Mutating a helical minibinder against a UspA domain protein

The site on this UspA domain-containing protein from Methanobacteriales posed a problem of mixed chemistry. Aliphatic and aromatic side chains lay beside a helix rich in carboxylates, so a binder had to cover nonpolar surface without stranding charged groups away from water. No binding was measured for this account; every structure and outcome is a prediction.

Target sequence: MHKKILLPTDGSENAIKAGEHAISLADMSGAEIIILNVIDTSYLDAIPQPEVREDVDEELRNDMKNAVKKFEETIEENQCSGTCKNINFKVLLKEGNPADVILKTIDDEGIDQVIMGKSGKQGLEKFLLGRTTDKIVKESKVPVNVIS

Starting binder, 94 residues: SERKRKMLRGIGWGIAKRLKRVAEEEVSPELARRVKEKINRLIDLFVEAGDADEERFRKLVKEMLKVAKEILEILGPKYQRRFAIYIREAEKAL

The predicted pose of the binder on its target:
């Protein structure tokens, strides 16, 4: 059975655990994993000094690239038989309010379930994605599996 | 205001993230150890500021800038120059 799993990720420990869960499920079911990074540019737009804005933008985008890289490494290291040769995935990079973008992507991509890390106060990784998990659980039209 | 709060949150995140990376990747292990606890405190203050009301938020940002300057004093002039514009822009918003 072909299913589509949405995996919003910010590189946090809980998001990495969510990725591991998604990989295991996809390996067993043949589902496609849609990895979603969302950049909330409202914090950047508030910074009037261009040099500072560009530096913060670069750091944020580097964090998102690293989150995808960690997911790819997890696929490579973990798997199923040590290689996960059958995992089909793609990466989406979008801008906007994280919860709104995730909810819209569920519809736009025909997502069957969401696997995501539990939101919370954790270091710097949760700055821009904060309480997104709680809103997704409340508003999603498809099952949401929250990993902690 | 909401715009100033977003600005300070973005700049504060940028300062904390860049200082953490400097400690992890650019300086000697000895210098990294000297700033480790202050960087952890800076991050804790940043996290607390995310849920703070307006009055507490401003106090937390002032403390964050104080801690960031203490870190930069330890790291020396190269890093003080690199971070000067971020500190100045955050102070202007307060």
């Amino acid at each position: 059975m072909h299913k589509k799993i949405l995996l919003p990720t910010d590189g946090s420990e809980n998001a990495i655990k969510a990725g591991e869960h998604a990989i295991s499920l996809a390996d067993m079911s043949g589902a496609e994993i849609i990895i979603l990074n969302v950049i909330d540019t409202s914090y950047l737009d508030a910074i009037p000094q261009p040099e500072v804005r560009e530096d913060v933008d670069e750091e944020l985008r580097n964090d998102m690239k690293n989150a995808v890289k960690k997911f790819e490494e997890t696929i490579e290291e973990n798997q199923c038989s040590g290689t996960c040769k059958n995992i089909n995935f793609k990466v989406l990079l979008k801008e906007g309010n994280p919860a709104d973008v995730i909810l819209k992507t569920i519809d736009d991509e025909g997502i069957d379930q969401v696997i995501m890390g539990k939101s919370g106060k954790q270091g710097l990784e949760k700055f821009l994605l904060g309480r997104t998990t709680d809103k997704i659980v409340k508003e999603s039209k498809v099952p949401v599996n929250v990993i902690s | 205001s909401e715009r100033k709060r977003k600005m300070l949150r973005g700049i504060g995140w940028g300062i904390a993230k860049r200082l953490k990376r400097v400690a992890e990747e650019e300086v000697s292990p000895e210098l990294a150890r000297r700033v480790k606890e202050k960087i952890n405190r800076l991050i804790d203050l940043f996290v607390e500021a995310g849920d703070a009301d307006e009055e507490r938020f401003r106090k937390l940002v002032k403390e964050m800038l104080k801690v960031a300057k203490e870190i930069l004093e330890i790291l020396g002039p190269k890093y003080q120059r690199r971070f000067a514009i971020y500190i100045r822009e955050a102070e202007k918003a307060l």

In the starting model, binder helix 1 ran along the target from S42 to D63. Helix 2 covered the region around target L124 and F127, and helix 4 met target Q49, V52 and D55. Each mutant was made from the current lead, initially this starting binder, and compared with it.

I11F+K17L+R21K was a far poorer predicted binder and had no reliable docked arrangement. In the lead, binder I11 lay against target I47 and V52, while binder K17 and R21 formed salt bridges with target D63 and E59. Leucine cannot pair with a carboxylate, lysine has less reach than arginine, and phenylalanine needs more room than isoleucine. Any of these could have contributed.

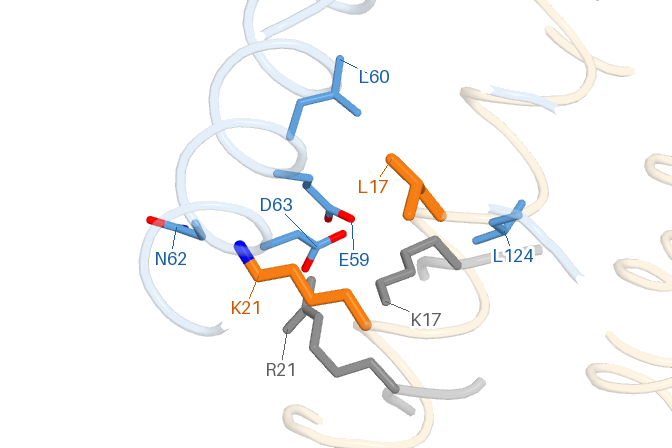
K17L and R21K near target E59, D63 and L124, with old side chains gray, new ones orange and target residues blue. Only one of the repeated predictions is pictured each time, with dashes for its possible hydrogen bonds; some don't hold up in repeat predictions, and the text doesn't count them.

K6E+R18M+E89D underperformed in silico. Binder E6 still touched target Y43 but lost the lysine's hydrogen bond to S42. Binder M18 stayed against target E59 without a salt bridge, and the shorter binder D89 only grazed target Q49. The lost polar interactions were a plausible cause.

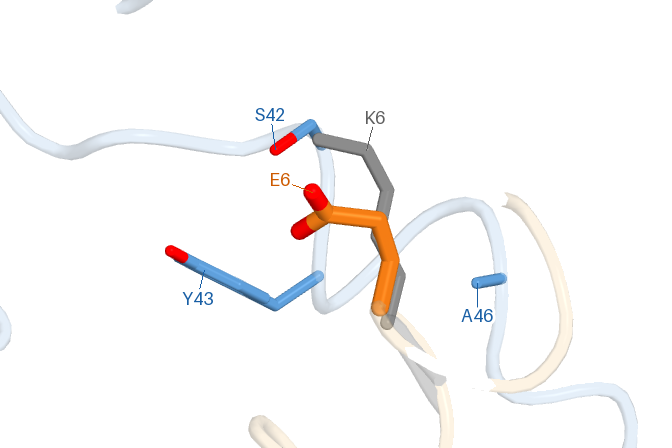
K6E with target S42, Y43 and A46.

R9W+G10F underperformed by a wide margin in silico. Binder F10 reached target Y43, V56 and F127, which glycine had hardly touched, while binder W9 kept F127 but left Y43. Binder K6 also lost target S42, suggesting that the added rings displaced the helix despite making new nonpolar contacts.

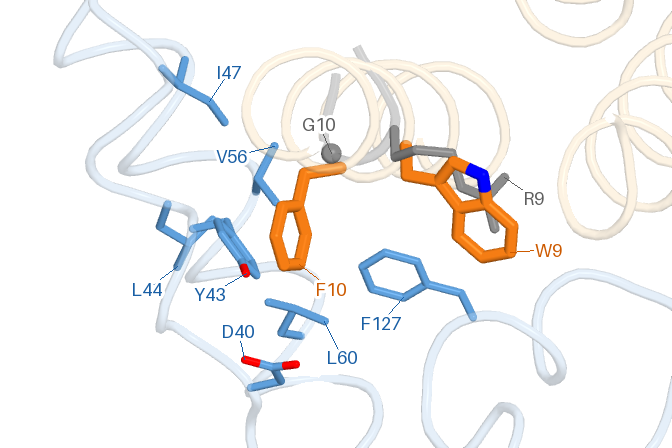
G10F and R9W among target Y43, I47, V56 and F127.

R9Q+A16E+D51N was a poorer predicted binder. Binder Q9 retained the arginine's contacts with target Y43 and F127, but binder N51 gave up a salt bridge to target R131. Binder E16 lost the alanine's contact with target L124, and binder I43 came away from that leucine too. A carboxylate was probably ill suited to this nonpolar spot.

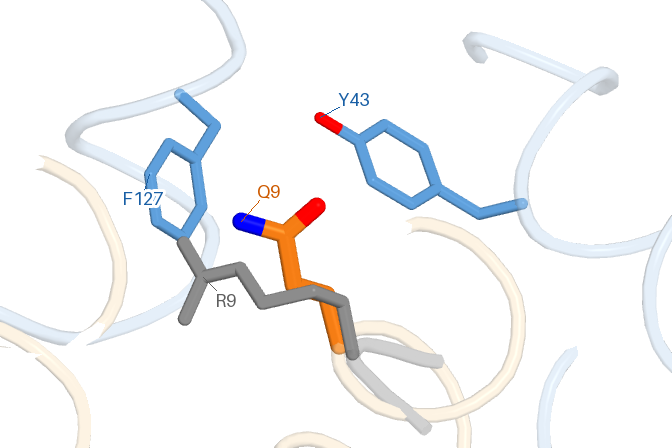
R9Q beside target Y43 and F127.

R3V+M7E+R9M outperformed the starting binder in silico and became the current lead. Binder V3 lost the arginine's hydrogen bond to the backbone of target D45, and binder E7 covered target A46, I47 and P48 as methionine had. Binder M9 kept target Y43 but not F127, while binder I85 gained target E51. These contacts did not explain the gain, and no single mutation could be credited.

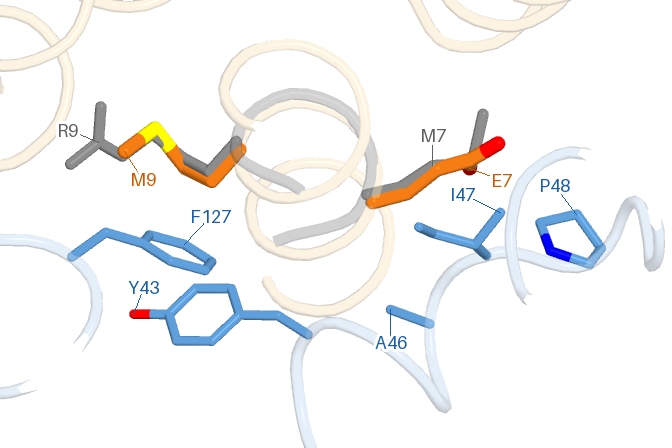
M7E and R9M with target Y43, A46, I47, P48 and F127.

E7Y+M9V+Y86K was a much poorer predicted binder, with no dependable placement on the target. Binder Y86 had rested against target V52 and hydrogen-bonded to D55, a dual role that a flexible lysine might not fill. Valine at binder position 9 also offered less reach toward target Y43, and tyrosine at 7 added bulk near target P48.

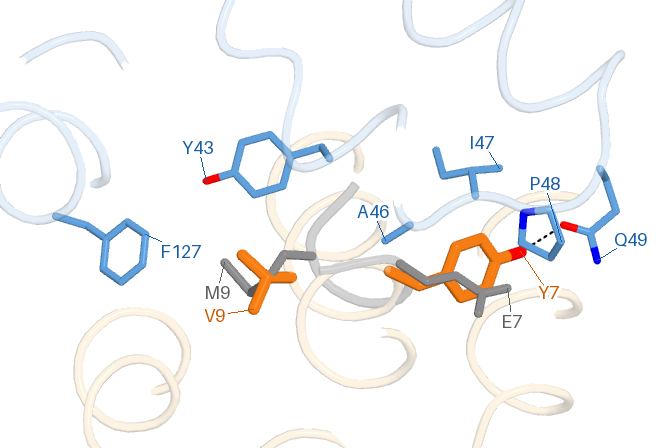
E7Y and M9V near target Y43, A46, I47 and P48.

R21E+I43F fell far short of the current lead in silico, and its binding mode was unresolved. Glutamate replaced the binder arginine paired with target E59, presumably turning attraction into repulsion. Phenylalanine may also have been too large where binder I43 had fitted against target G123 and L124.

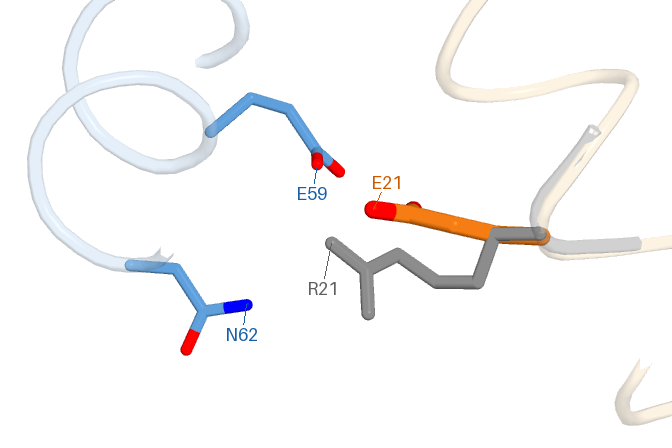
R21E near target E59 and N62, with the mutant overlaid on the lead's pose.

R18N+K20I+V47D was a far poorer predicted binder and could not be positioned with confidence. In the current lead, binder R18 formed salt bridges with target D55, E58 and E59, which a short, neutral asparagine could not replace. Aspartate introduced charge where binder V47 had touched target G123 and K126. Binder K20 had only skimmed target L124.

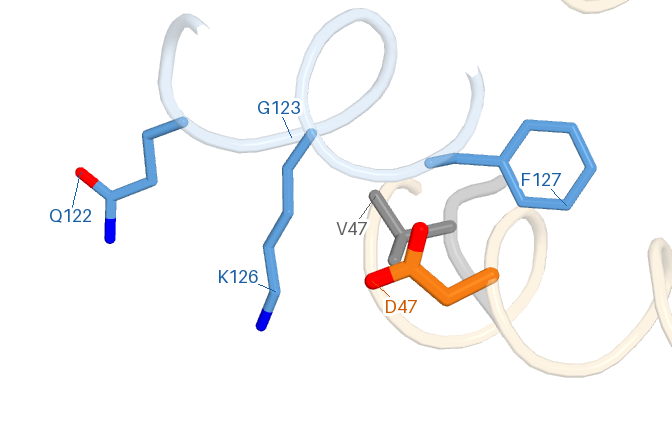
V47D with target Q122, G123, K126 and F127.

V47F+I85R+E89R underperformed in silico and docked differently. Binder F47 now sat among target Y43, I47, V56, L124 and F127. Binder R85 and R89 made no persistent contact, whereas their predecessors had held helix 4 against the target around Q49. The ring's new contacts thus belonged to another binding mode and were no evidence of a better fit in the original one.

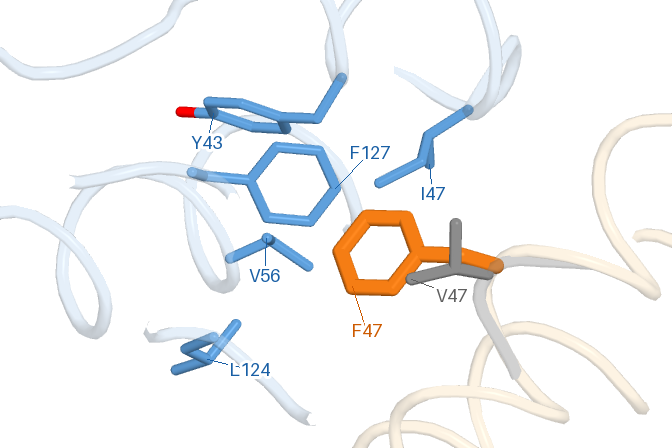
V47F among target Y43, I47, V56, L124 and F127, with the old binder overlaid on the new pose.

I11N+R18A underperformed heavily in silico, yielding no trustworthy complex. Asparagine put a polar amide where binder I11 had touched target I47, and alanine removed the charge facing target D55, E58 and E59. Nonpolar and electrostatic contacts were given up together, so their costs could not be separated.

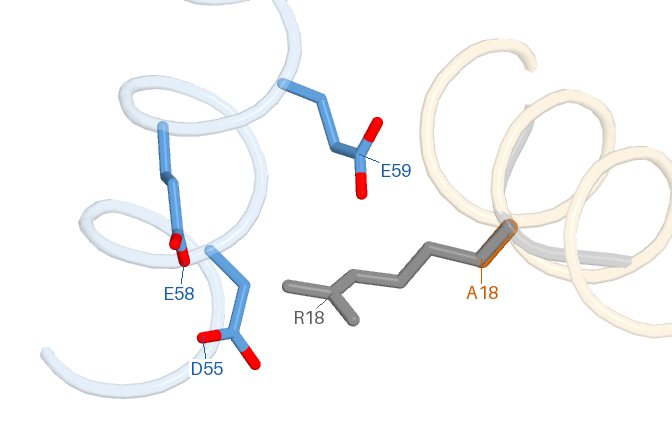
R18A opposite target D55, E58 and E59, with the mutant superposed on the lead's pose.

R18E+R21K was a much poorer predicted binder, and its position on the target was uncertain. Both binder arginines had paired with target E59. Lysine preserved the charge at 21, but glutamate at 18 would have faced a cluster of carboxylates, making repulsion the likelier explanation.

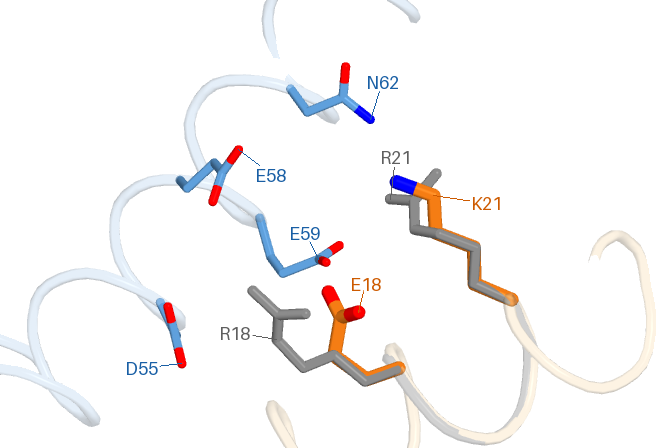
R18E and R21K near target D55, E58 and E59, with the mutant placed on the lead's pose.

K6W+R18Y+I43S greatly underperformed in silico, with no credible docking. Tryptophan replaced the binder lysine that hydrogen-bonded to target S42, and serine offered little to cover target L124. Tyrosine at binder position 18 could donate a hydrogen bond but lacked the charge to complement the acidic helix.

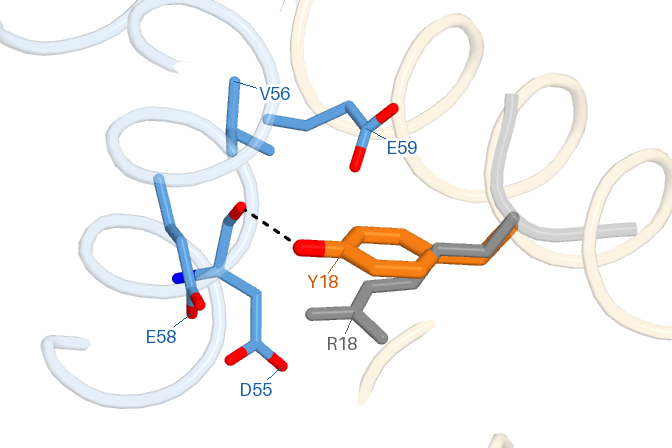
R18Y with target D55, V56, E58 and E59.

E7K+A16G+R18H was a far poorer predicted binder and did not settle into a clear pose. Lysine reversed the binder's charge beside target A46, I47 and P48. Glycine removed the methyl group touching target L124 and may have loosened the binder helix. Histidine, short and mostly neutral, was unlikely to sustain the salt bridges of binder R18.

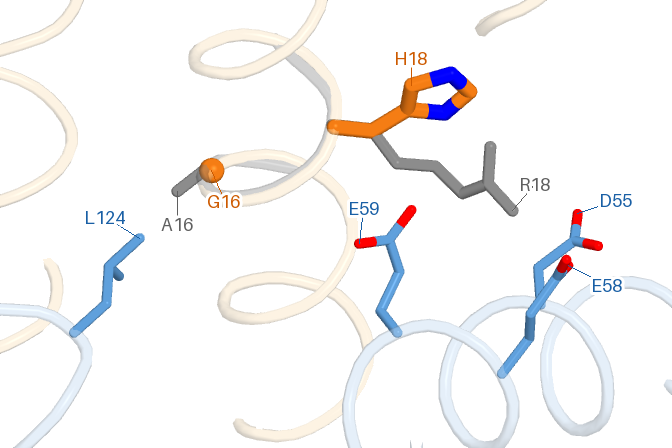
R18H and A16G near target D55, E58, E59 and L124, with the mutant overlaid on the lead's pose.

W13Y+G14L was a better predicted binder and became the current lead, retaining R3V+M7E+R9M. Binder Y13 kept the tryptophan's contacts with target E59, L60, L124 and F127. It traded a hydrogen bond to the backbone of L124 for bonds to D63 and the backbone of E59. Binder L14 lay against target D55 and V56, taking over the V56 contact from tryptophan, and binder M9 gained target F127. The pair seemed complementary, with a hydroxyl serving the polar edge and leucine filling space beside the valine, though neither was tested alone.

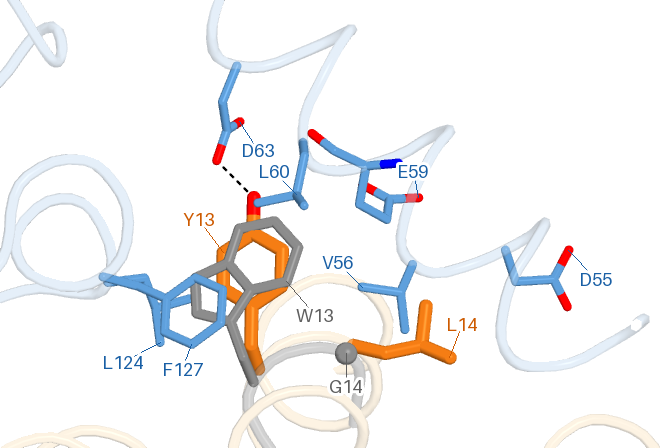
W13Y and G14L with target D55, V56, E59, L60, D63, L124 and F127.

E7Y+R21L underperformed in silico. Binder Y7 touched target A46, I47 and P48 just as glutamate had, so the ring added no new partner. Binder L21 could not keep the salt bridge to target E59, a likely cost, and binder M9, I11 and I85 also shed contacts.

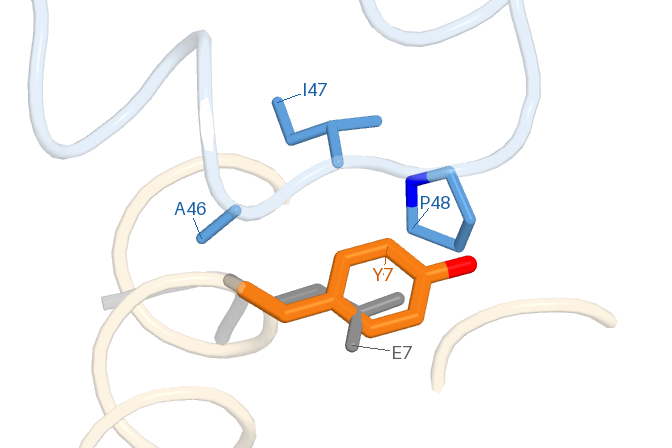
E7Y against target A46, I47 and P48.

I43H+E89L was a poorer predicted binder. Binder L89 preserved the contact with target Q49, but binder H43 did not hold target G123 and L124 as isoleucine had, and binder A16 lost L124 as well. Together with the phenylalanine and serine mutants, this suggested that position 43 suited a medium-sized aliphatic side chain.

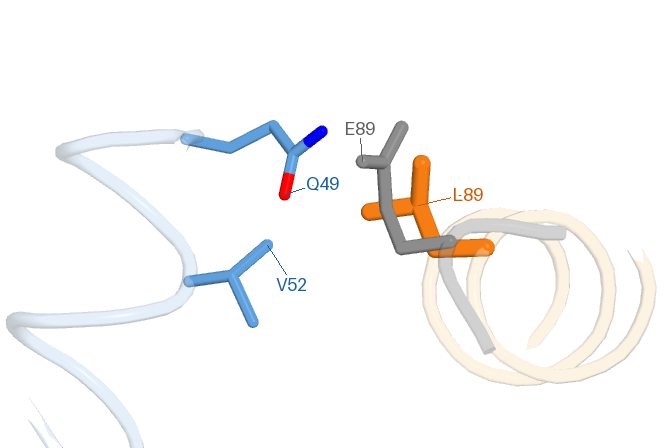
E89L beside target Q49 and V52.

K6V+A16R+F46L underperformed the current lead in silico. Binder V6 touched target Y43 and A46 but could not hydrogen-bond to S42. Binder R16 lost target L124, and binder L46 lost both L124 and F127. Binder M9 shifted from target Y43 and F127 onto L124, apparently without making up for the loss.

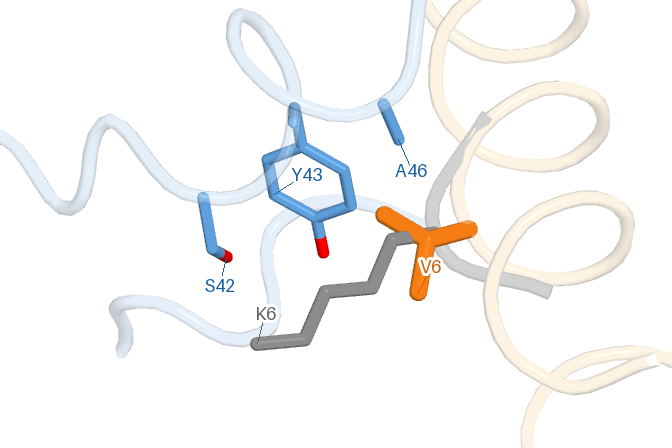
K6V with target S42, Y43 and A46.

The best design overall carried R3V+M7E+R9M+W13Y+G14L. It was a far better predicted binder than the start, with a confidently modelled interface.

Final binder: SEVKRKELMGIGYLIAKRLKRVAEEEVSPELARRVKEKINRLIDLFVEAGDADEERFRKLVKEMLKVAKEILEILGPKYQRRFAIYIREAEKAL

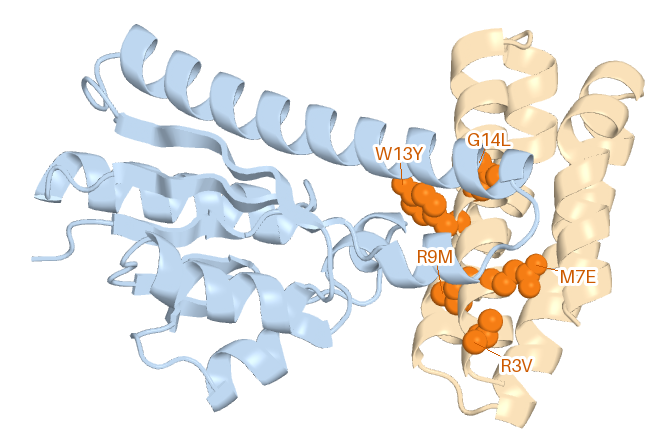
The final complex, with the target pale blue, the binder pale orange and side chains that differ from the start as orange spheres.

Because mutations always came in groups, the preferences at individual positions remained inferences. The predictions favored arginines at binder positions 18 and 21 facing the acidic helix, especially target E59, with K17 paired to target D63 and K6 hydrogen-bonded to target S42. Every mutant that replaced one of these underperformed. They also favored tyrosine at binder positions 13 and 86, where a ring could cover nonpolar surface while its hydroxyl met target D63 or D55.

On the nonpolar patches, the predictions favored binder M9 against target Y43 and F127, binder I11 and I85 against target V52, and binder L14 against target V56. Around target L124 they favored a small alanine at binder position 16, isoleucine at 43 and phenylalanine at 46. They disfavored acidic or neutral replacements opposite the target's carboxylates, charged side chains beside its L124, and added aromatic bulk at binder positions 9 and 10 together, even when it made new contacts.